A binder for this site on the chloroplastic monothiol glutaredoxin-S14 of Arabidopsis thaliana faces a mixed chemical problem. Leucine, valine and methionine side chains lie among charged and polar groups, many of them acidic, and covering the former means taking water away from some of the latter. The starting design is a 63-residue minibinder that meets this surface with two helices and their connecting loop. All structures and binding effects described here are computed, not measured.

Target sequence: ASALTPQLKDTLEKLVNSEKVVLFMKGTRDFPMCGFSNTVVQILKNLNVPFEDVNILENEMLRQGLKEYSNWPTFPQLYIGGEFFGGCDITLEAFKTGELQEEVEKAMCS

Starting binder sequence: SEKERQVEEIIKRWKREFIKKAKKNRKLSKKRGMSKEFLEILIELAYIQAVWQAMDQIEEVLQ

In silico complex, binder last:
Amino acid sequence: ASALTPQLKDTLEKLVNSEKVVLFMKGTRDFPMCGFSNTVVQILKNLNVPFEDVNILENEMLRQGLKEYSNWPTFPQLYIGGEFFGGCDITLEAFKTGELQEEVEKAMCS
Amino acid sequence: SEKERQVEEIIKRWKREFIKKAKKNRKLSKKRGMSKEFLEILIELAYIQAVWQAMDQIEEVLQ
């Protein structure tokens, strides 16, 4: 059965809108469990971006449901201002160009 | 019946798993100073997961 039930979808909407930056990742910010997740954590720490992390390895329903919710098959998944921003590769490219910093600033001032 | 006993054990297991995860989330919240709203949503996710897992396993037992 599909993991993205209406109940889960509603809860995810609340979650990604409850904080300005939310990172769904493998592991935690203190103990990332994959290199891609670690990369996004380091970028956010480098920029001093306040964020909440959610370890999807501890919740298989969440892991599967997020793939449907974001329409993105891999982790990490970064949400800014309640909207899916991207995974590791998109976040890293945005960091290099300054776009990430601009998107975070927009969310913080909204 | 054996099926009834299996269903009861599945429910009991996932109730225990939910309680464990809720306790873990509350401890993390105290450590990191999570907002009340964010903590409540994390606990809600743990509950939804426990129900989802229990229903999946019960379906398997009952076919």

Gln49→Asn, in the binder's second helix, seems to enhance predicted affinity. Gln49 lies against target Asn59 and Met61 and hydrogen-bonds to Asn59. The shorter asparagine keeps both neighbours but bonds to the backbone of Met61, while the backbone of binder Leu45 gains a hydrogen bond to Asn59 and binder Trp52 reaches target Glu60. The helix may therefore settle more favorably against this stretch of the target. The change is carried forward.

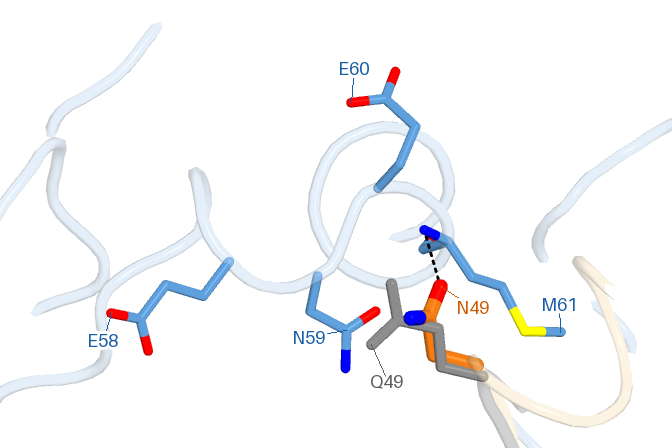
Gln49→Asn beside target Glu58, Asn59, Glu60 and Met61, with the old side chain gray, the new one orange and target residues blue. Throughout, dashed lines are the polar contacts of just the one model drawn; the discussion ignores those that don't recur across predictions.

Here is the prediction for Lys21→Met, in the first helix: binding is slightly up. In the best design so far, Lys21 only grazes target Glu58, whereas methionine rests against it. Closer packing along the glutamate's carbon chain could account for the small gain, and Met21 is kept.

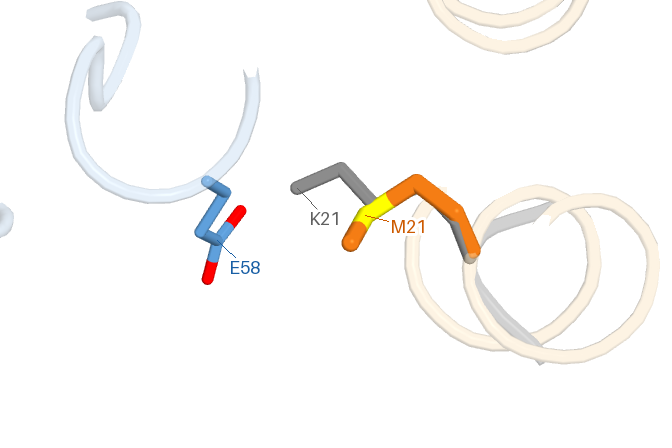
Lys21→Met beside target Glu58.

If Trp52→Ile is introduced into the binder, binding is predicted to weaken greatly. The indole, on the second helix, spans target Ala3 and Met61, while isoleucine reaches only Met61. The hydrogen bonds from binder Leu45 to target Asn59 and from binder Asn49 to target Met61 also disappear, suggesting that the β-branched side chain disturbs the seating of the helix. Trp52 stays.

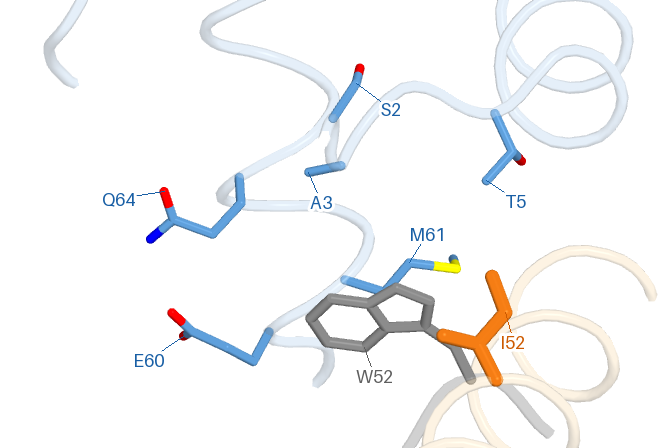
Trp52→Ile with target Ala3, Thr5, Glu60 and Met61.

Where Ile41→Leu and Asp56→Asn are made together in the second helix, modelled affinity climbs slightly. Leucine covers target Lys14 and Leu15 as isoleucine does, and position 56 has no lasting target contact in either form. Binder Phe38 gains target Val54, but binder Glu44 loses its salt bridge to Lys14 and binder Ile48 leaves target Thr11. Neither change can be credited alone, and both enter the best design so far.

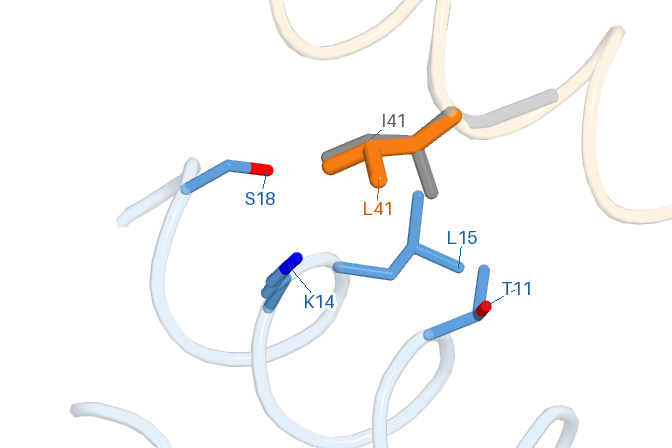
Ile41→Leu with target Thr11, Lys14, Leu15 and Ser18.

What happens to predicted binding with Gln53→Met is that it stays put. Either side chain merely brushes target Glu60 from the second helix, so the added hydrophobic surface probably has little to cover. New polar contacts elsewhere, including a salt bridge from binder Arg32 to target Glu52, bring no evident benefit. Gln53 is retained.

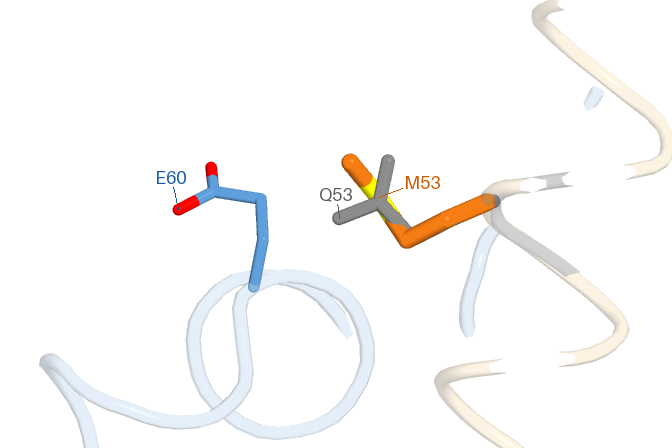
Gln53→Met beside target Glu60.

Asn49→Lys seems to diminish computed affinity. Lysine still lies against target Asn59 and Met61, and it adds a salt bridge to Glu60 and a hydrogen bond to the Glu58 backbone. However, the bond to the Met61 backbone is lost, as are the bond from binder Leu45 to Asn59 and the packing of binder Met21. Accommodating the long cation apparently costs more than charge pairing returns, and the variant is set aside.

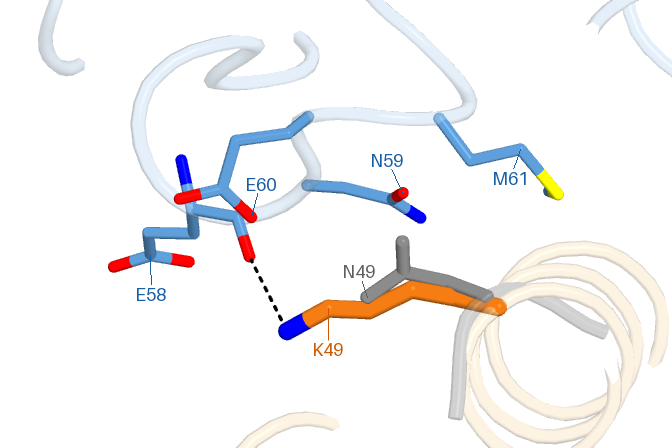
Asn49→Lys with target Glu58, Asn59, Glu60 and Met61.

For Asn49→Glu, the call is that predicted binding is flat. Glutamate stays against target Asn59 and hydrogen-bonds to the backbones of both Glu60 and Met61, which may offset the cost of placing an acid near other acids. Some packing is lost, including that of binder Trp52 on target Ala3, but the backbone bond from binder Leu45 survives. Asn49 remains.

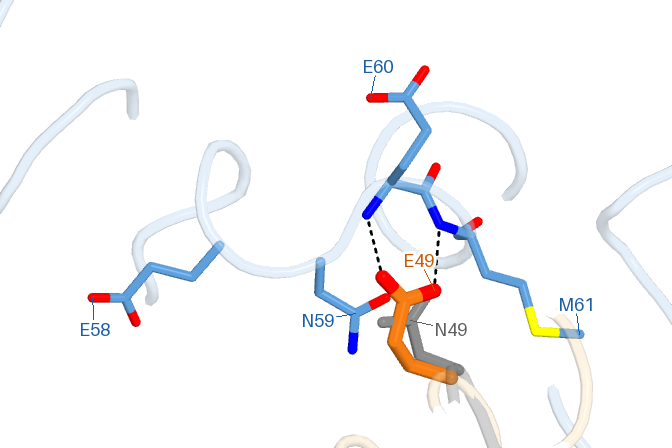
Asn49→Glu with target Glu58, Asn59, Glu60 and Met61.

If Met21→Arg and Leu41→Ile are introduced together, binding is expected to stay about the same. Arginine preserves the packing against target Glu58 and adds a salt bridge to it. Isoleucine still covers target Lys14 and Leu15, while binder Glu44 regains Lys14, binder Ile48 regains target Thr11 and binder Phe38 loses target Val54. The two changes may be individually neutral or may offset one another, and neither is kept.

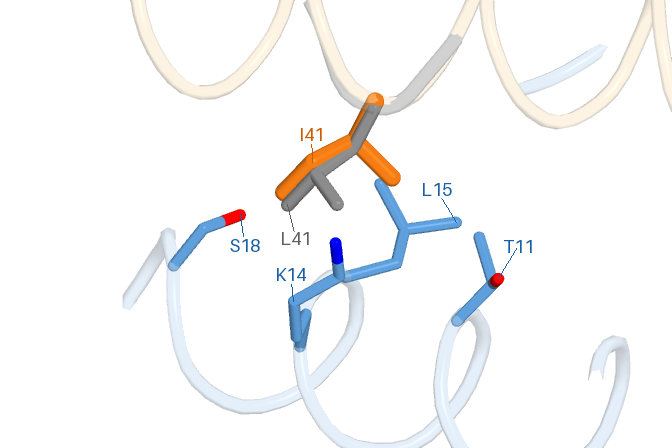
Leu41→Ile with target Thr11, Lys14, Leu15 and Ser18.

Where Arg32→Lys and Ile48→Tyr are made, the binder's predicted affinity is preserved. On the first helix, lysine pairs with target Glu52 as well as Asp53 and no longer rests on target Arg29, though the like charges remain close. On the second, tyrosine keeps isoleucine's contacts with target Gln7 and Met61, extends to Leu8 and Thr11, and hydrogen-bonds to Thr11. The wider footprint yields no net gain, so the pair is not adopted.

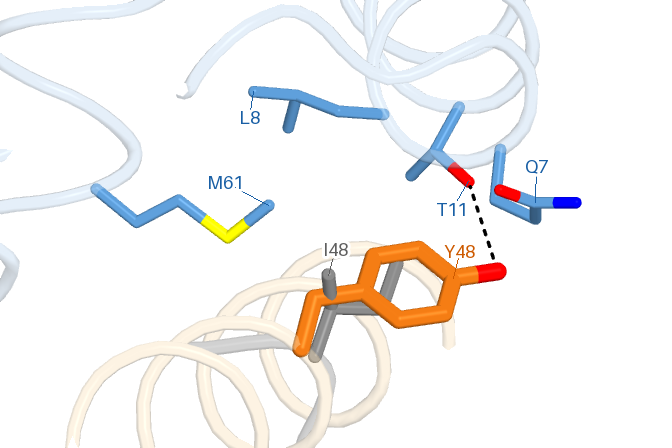
Ile48→Tyr with target Gln7, Leu8, Thr11 and Met61.

With Met34→Arg and Leu42→Val, computed binding stays where it is. Met34, in the binder's loop, hardly reaches target Glu52, whereas arginine forms salt bridges with Glu52 and Asp53 and bonds to the Asp53 backbone. Meanwhile, the smaller valine gives up leucine's contact with target Val54 and only skims Leu15. A polar gain may be cancelling a packing loss. The best design so far is unchanged.

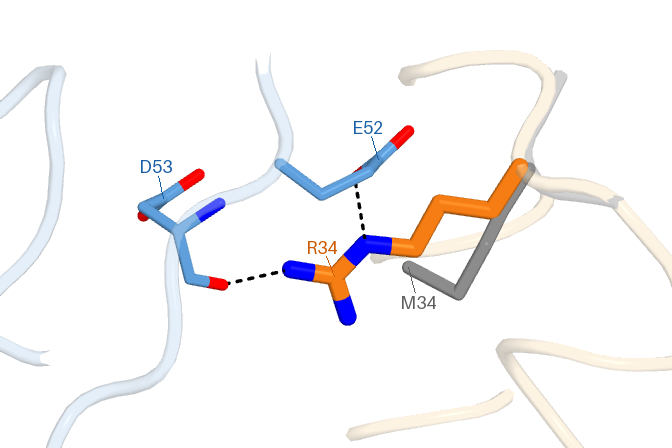
Met34→Arg beside target Glu52 and Asp53.

Leu41→Asp appears to lower predicted affinity. Aspartate still touches target Lys14 and Leu15 and even hydrogen-bonds to the Leu15 backbone, but binder Glu37 loses target Ser18 and binder Phe38 loses target Val54. A likely cost is the partial desolvation of a carboxylate against leucine, which new contacts in and near the binder's loop do not repay. Leu41 is retained.

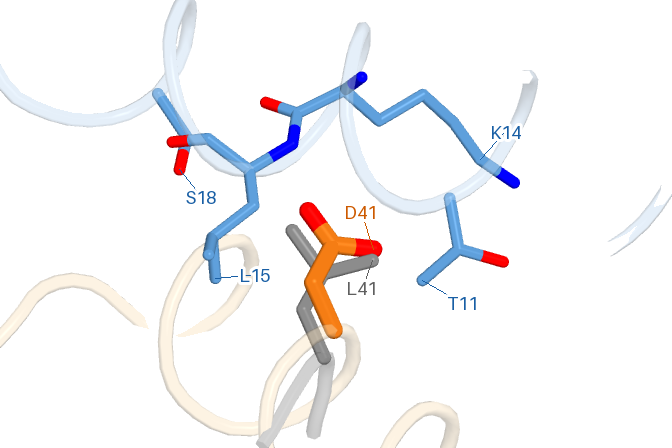
Leu41→Asp with target Thr11, Lys14, Leu15 and Ser18.

The prediction for Lys31→Glu is that binding is level. Neither side chain holds a stable contact with the target from this first-helix position, which probably explains why reversing the charge matters so little despite small contact shifts elsewhere. The change is not carried forward.

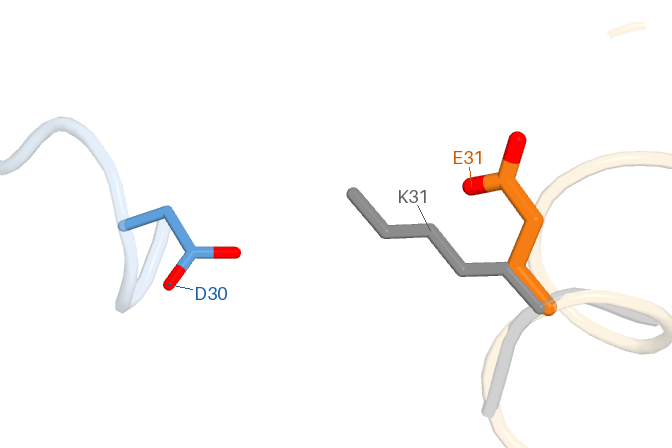
Lys31→Glu with target Asp30.

If Phe38→Arg and Ile48→Met are introduced into the second helix, binding is predicted to remain much the same. Phenylalanine covers target Leu15, Glu19, Val22, Glu52 and Val54. Arginine leaves the nonpolar members of that group, forming instead a salt bridge with Glu52 and a hydrogen bond to target Ser18. Methionine adds target Leu8 and Thr11 to the contacts of position 48. These gains may compensate for the missing ring, so the variant does not show that Phe38 is dispensable. Neither change is kept.

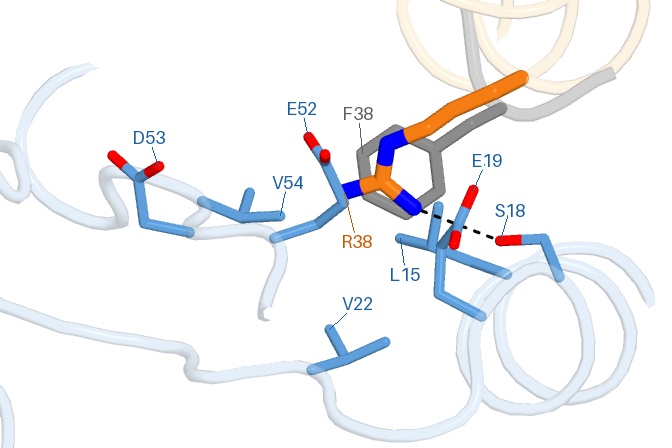
Phe38→Arg with target Leu15, Ser18, Glu19, Val22, Glu52 and Val54.

Where Leu42→Trp and Leu45→Asp are made, modelled affinity falls steeply. In the best design so far, Leu42 meets target Val54, and Leu45 lies against target Thr11 and Leu62. The variant cannot be placed reliably on the target, so its contacts cannot be interpreted. Crowding by the indole and burial of a charge are both plausible causes, but they cannot be separated. Both leucines stay.

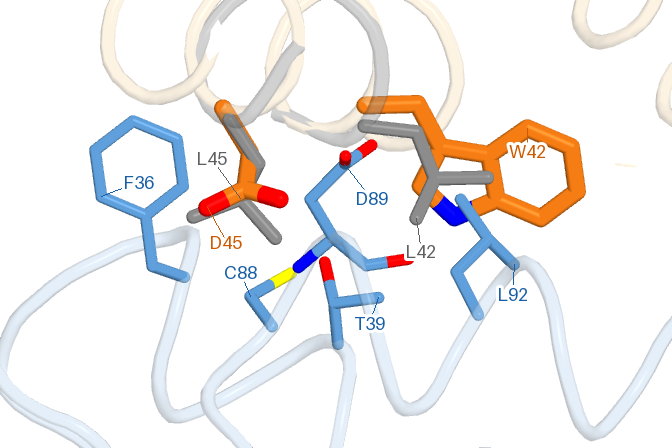
Leu42→Trp and Leu45→Asp, with the old binder laid onto the new pose and target Phe36, Thr39, Cys88, Asp89 and Leu92 drawn.

What happens to predicted binding with Trp52→Leu is that it holds steady. Leucine keeps target Met61 and exchanges Ala3 and Glu60 for Thr5, while the hydrogen bonds made by binder Leu45 and Asn49 persist. The contrast with isoleucine, although tested in a slightly different background, suggests that shape matters more here than size or aromaticity. With no gain from the change, Trp52 remains.

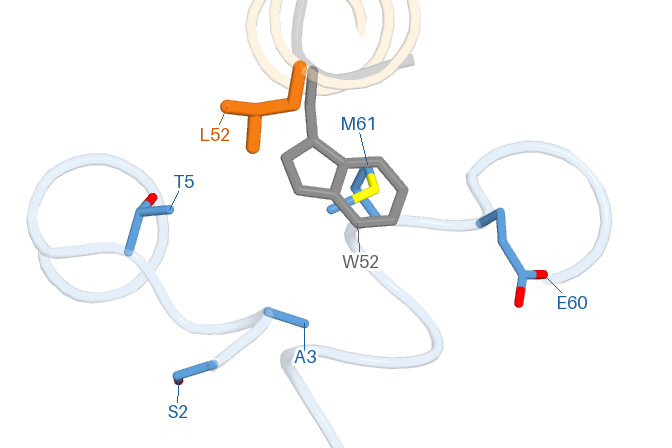
Trp52→Leu with target Ser2, Ala3, Thr5, Glu60 and Met61.

Asn49→Ser seems to leave computed affinity intact. Serine hydrogen-bonds to target Asn59 but gives up asparagine's packing and its bond to the target Met61 backbone, so that bond appears not to be essential. What serine, glutamate and asparagine share, and glutamine and lysine lack, is an accompanying bond from the binder's Leu45 backbone to Asn59, which may mark a well-seated helix. Asn49 is kept.

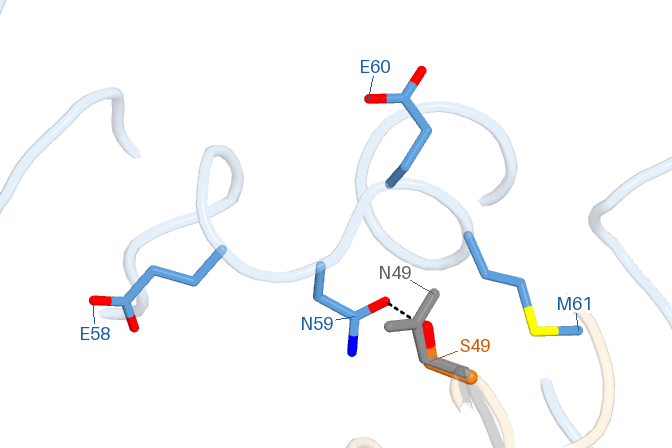
Asn49→Ser with target Glu58, Asn59, Glu60 and Met61.

The best design overall carries Lys21→Met, Ile41→Leu, Gln49→Asn and Asp56→Asn. Its interface is modelled with confidence, and its predicted binding is far better than that of the starting design.

Final binder sequence: SEKERQVEEIIKRWKREFIKMAKKNRKLSKKRGMSKEFLELLIELAYINAVWQAMNQIEEVLQ

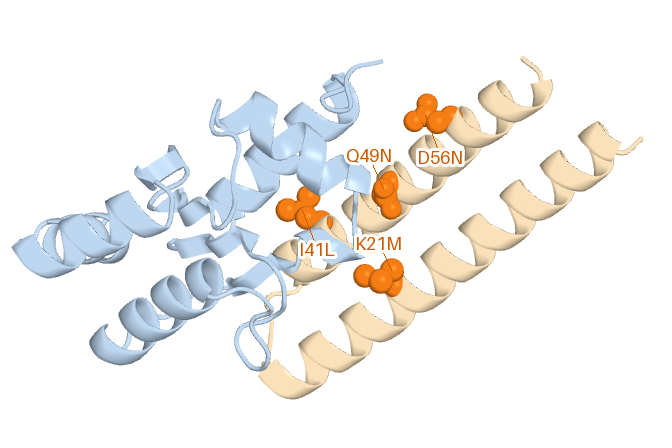
The whole final complex, with the target pale blue, the binder pale orange and the side chains that differ from the start as orange spheres.

Against this target, the predictions favor an interface carried by a largely nonpolar face of the binder's second helix. Phe38, Leu41 and Leu42 cover the region around target Leu15 and Val54, while binder Leu45, Ile48 and Trp52 continue across target Thr11, Leu62 and Met61. Position 41 suits leucine or isoleucine, and position 52 tryptophan or leucine. Position 48 accepts tyrosine or methionine, at least alongside other changes. At position 49, the preference is for asparagine, serine or glutamate, hydrogen-bonding side chains that leave the Leu45 backbone bonded to target Asn59.

Around this face, the predictions modestly favor a side chain at binder position 21 that rests against target Glu58, while no variant that adds a salt bridge comes out ahead. They argue against aspartate at binder position 41, lysine at 49, isoleucine at 52, and the combination of tryptophan at 42 with aspartate at 45.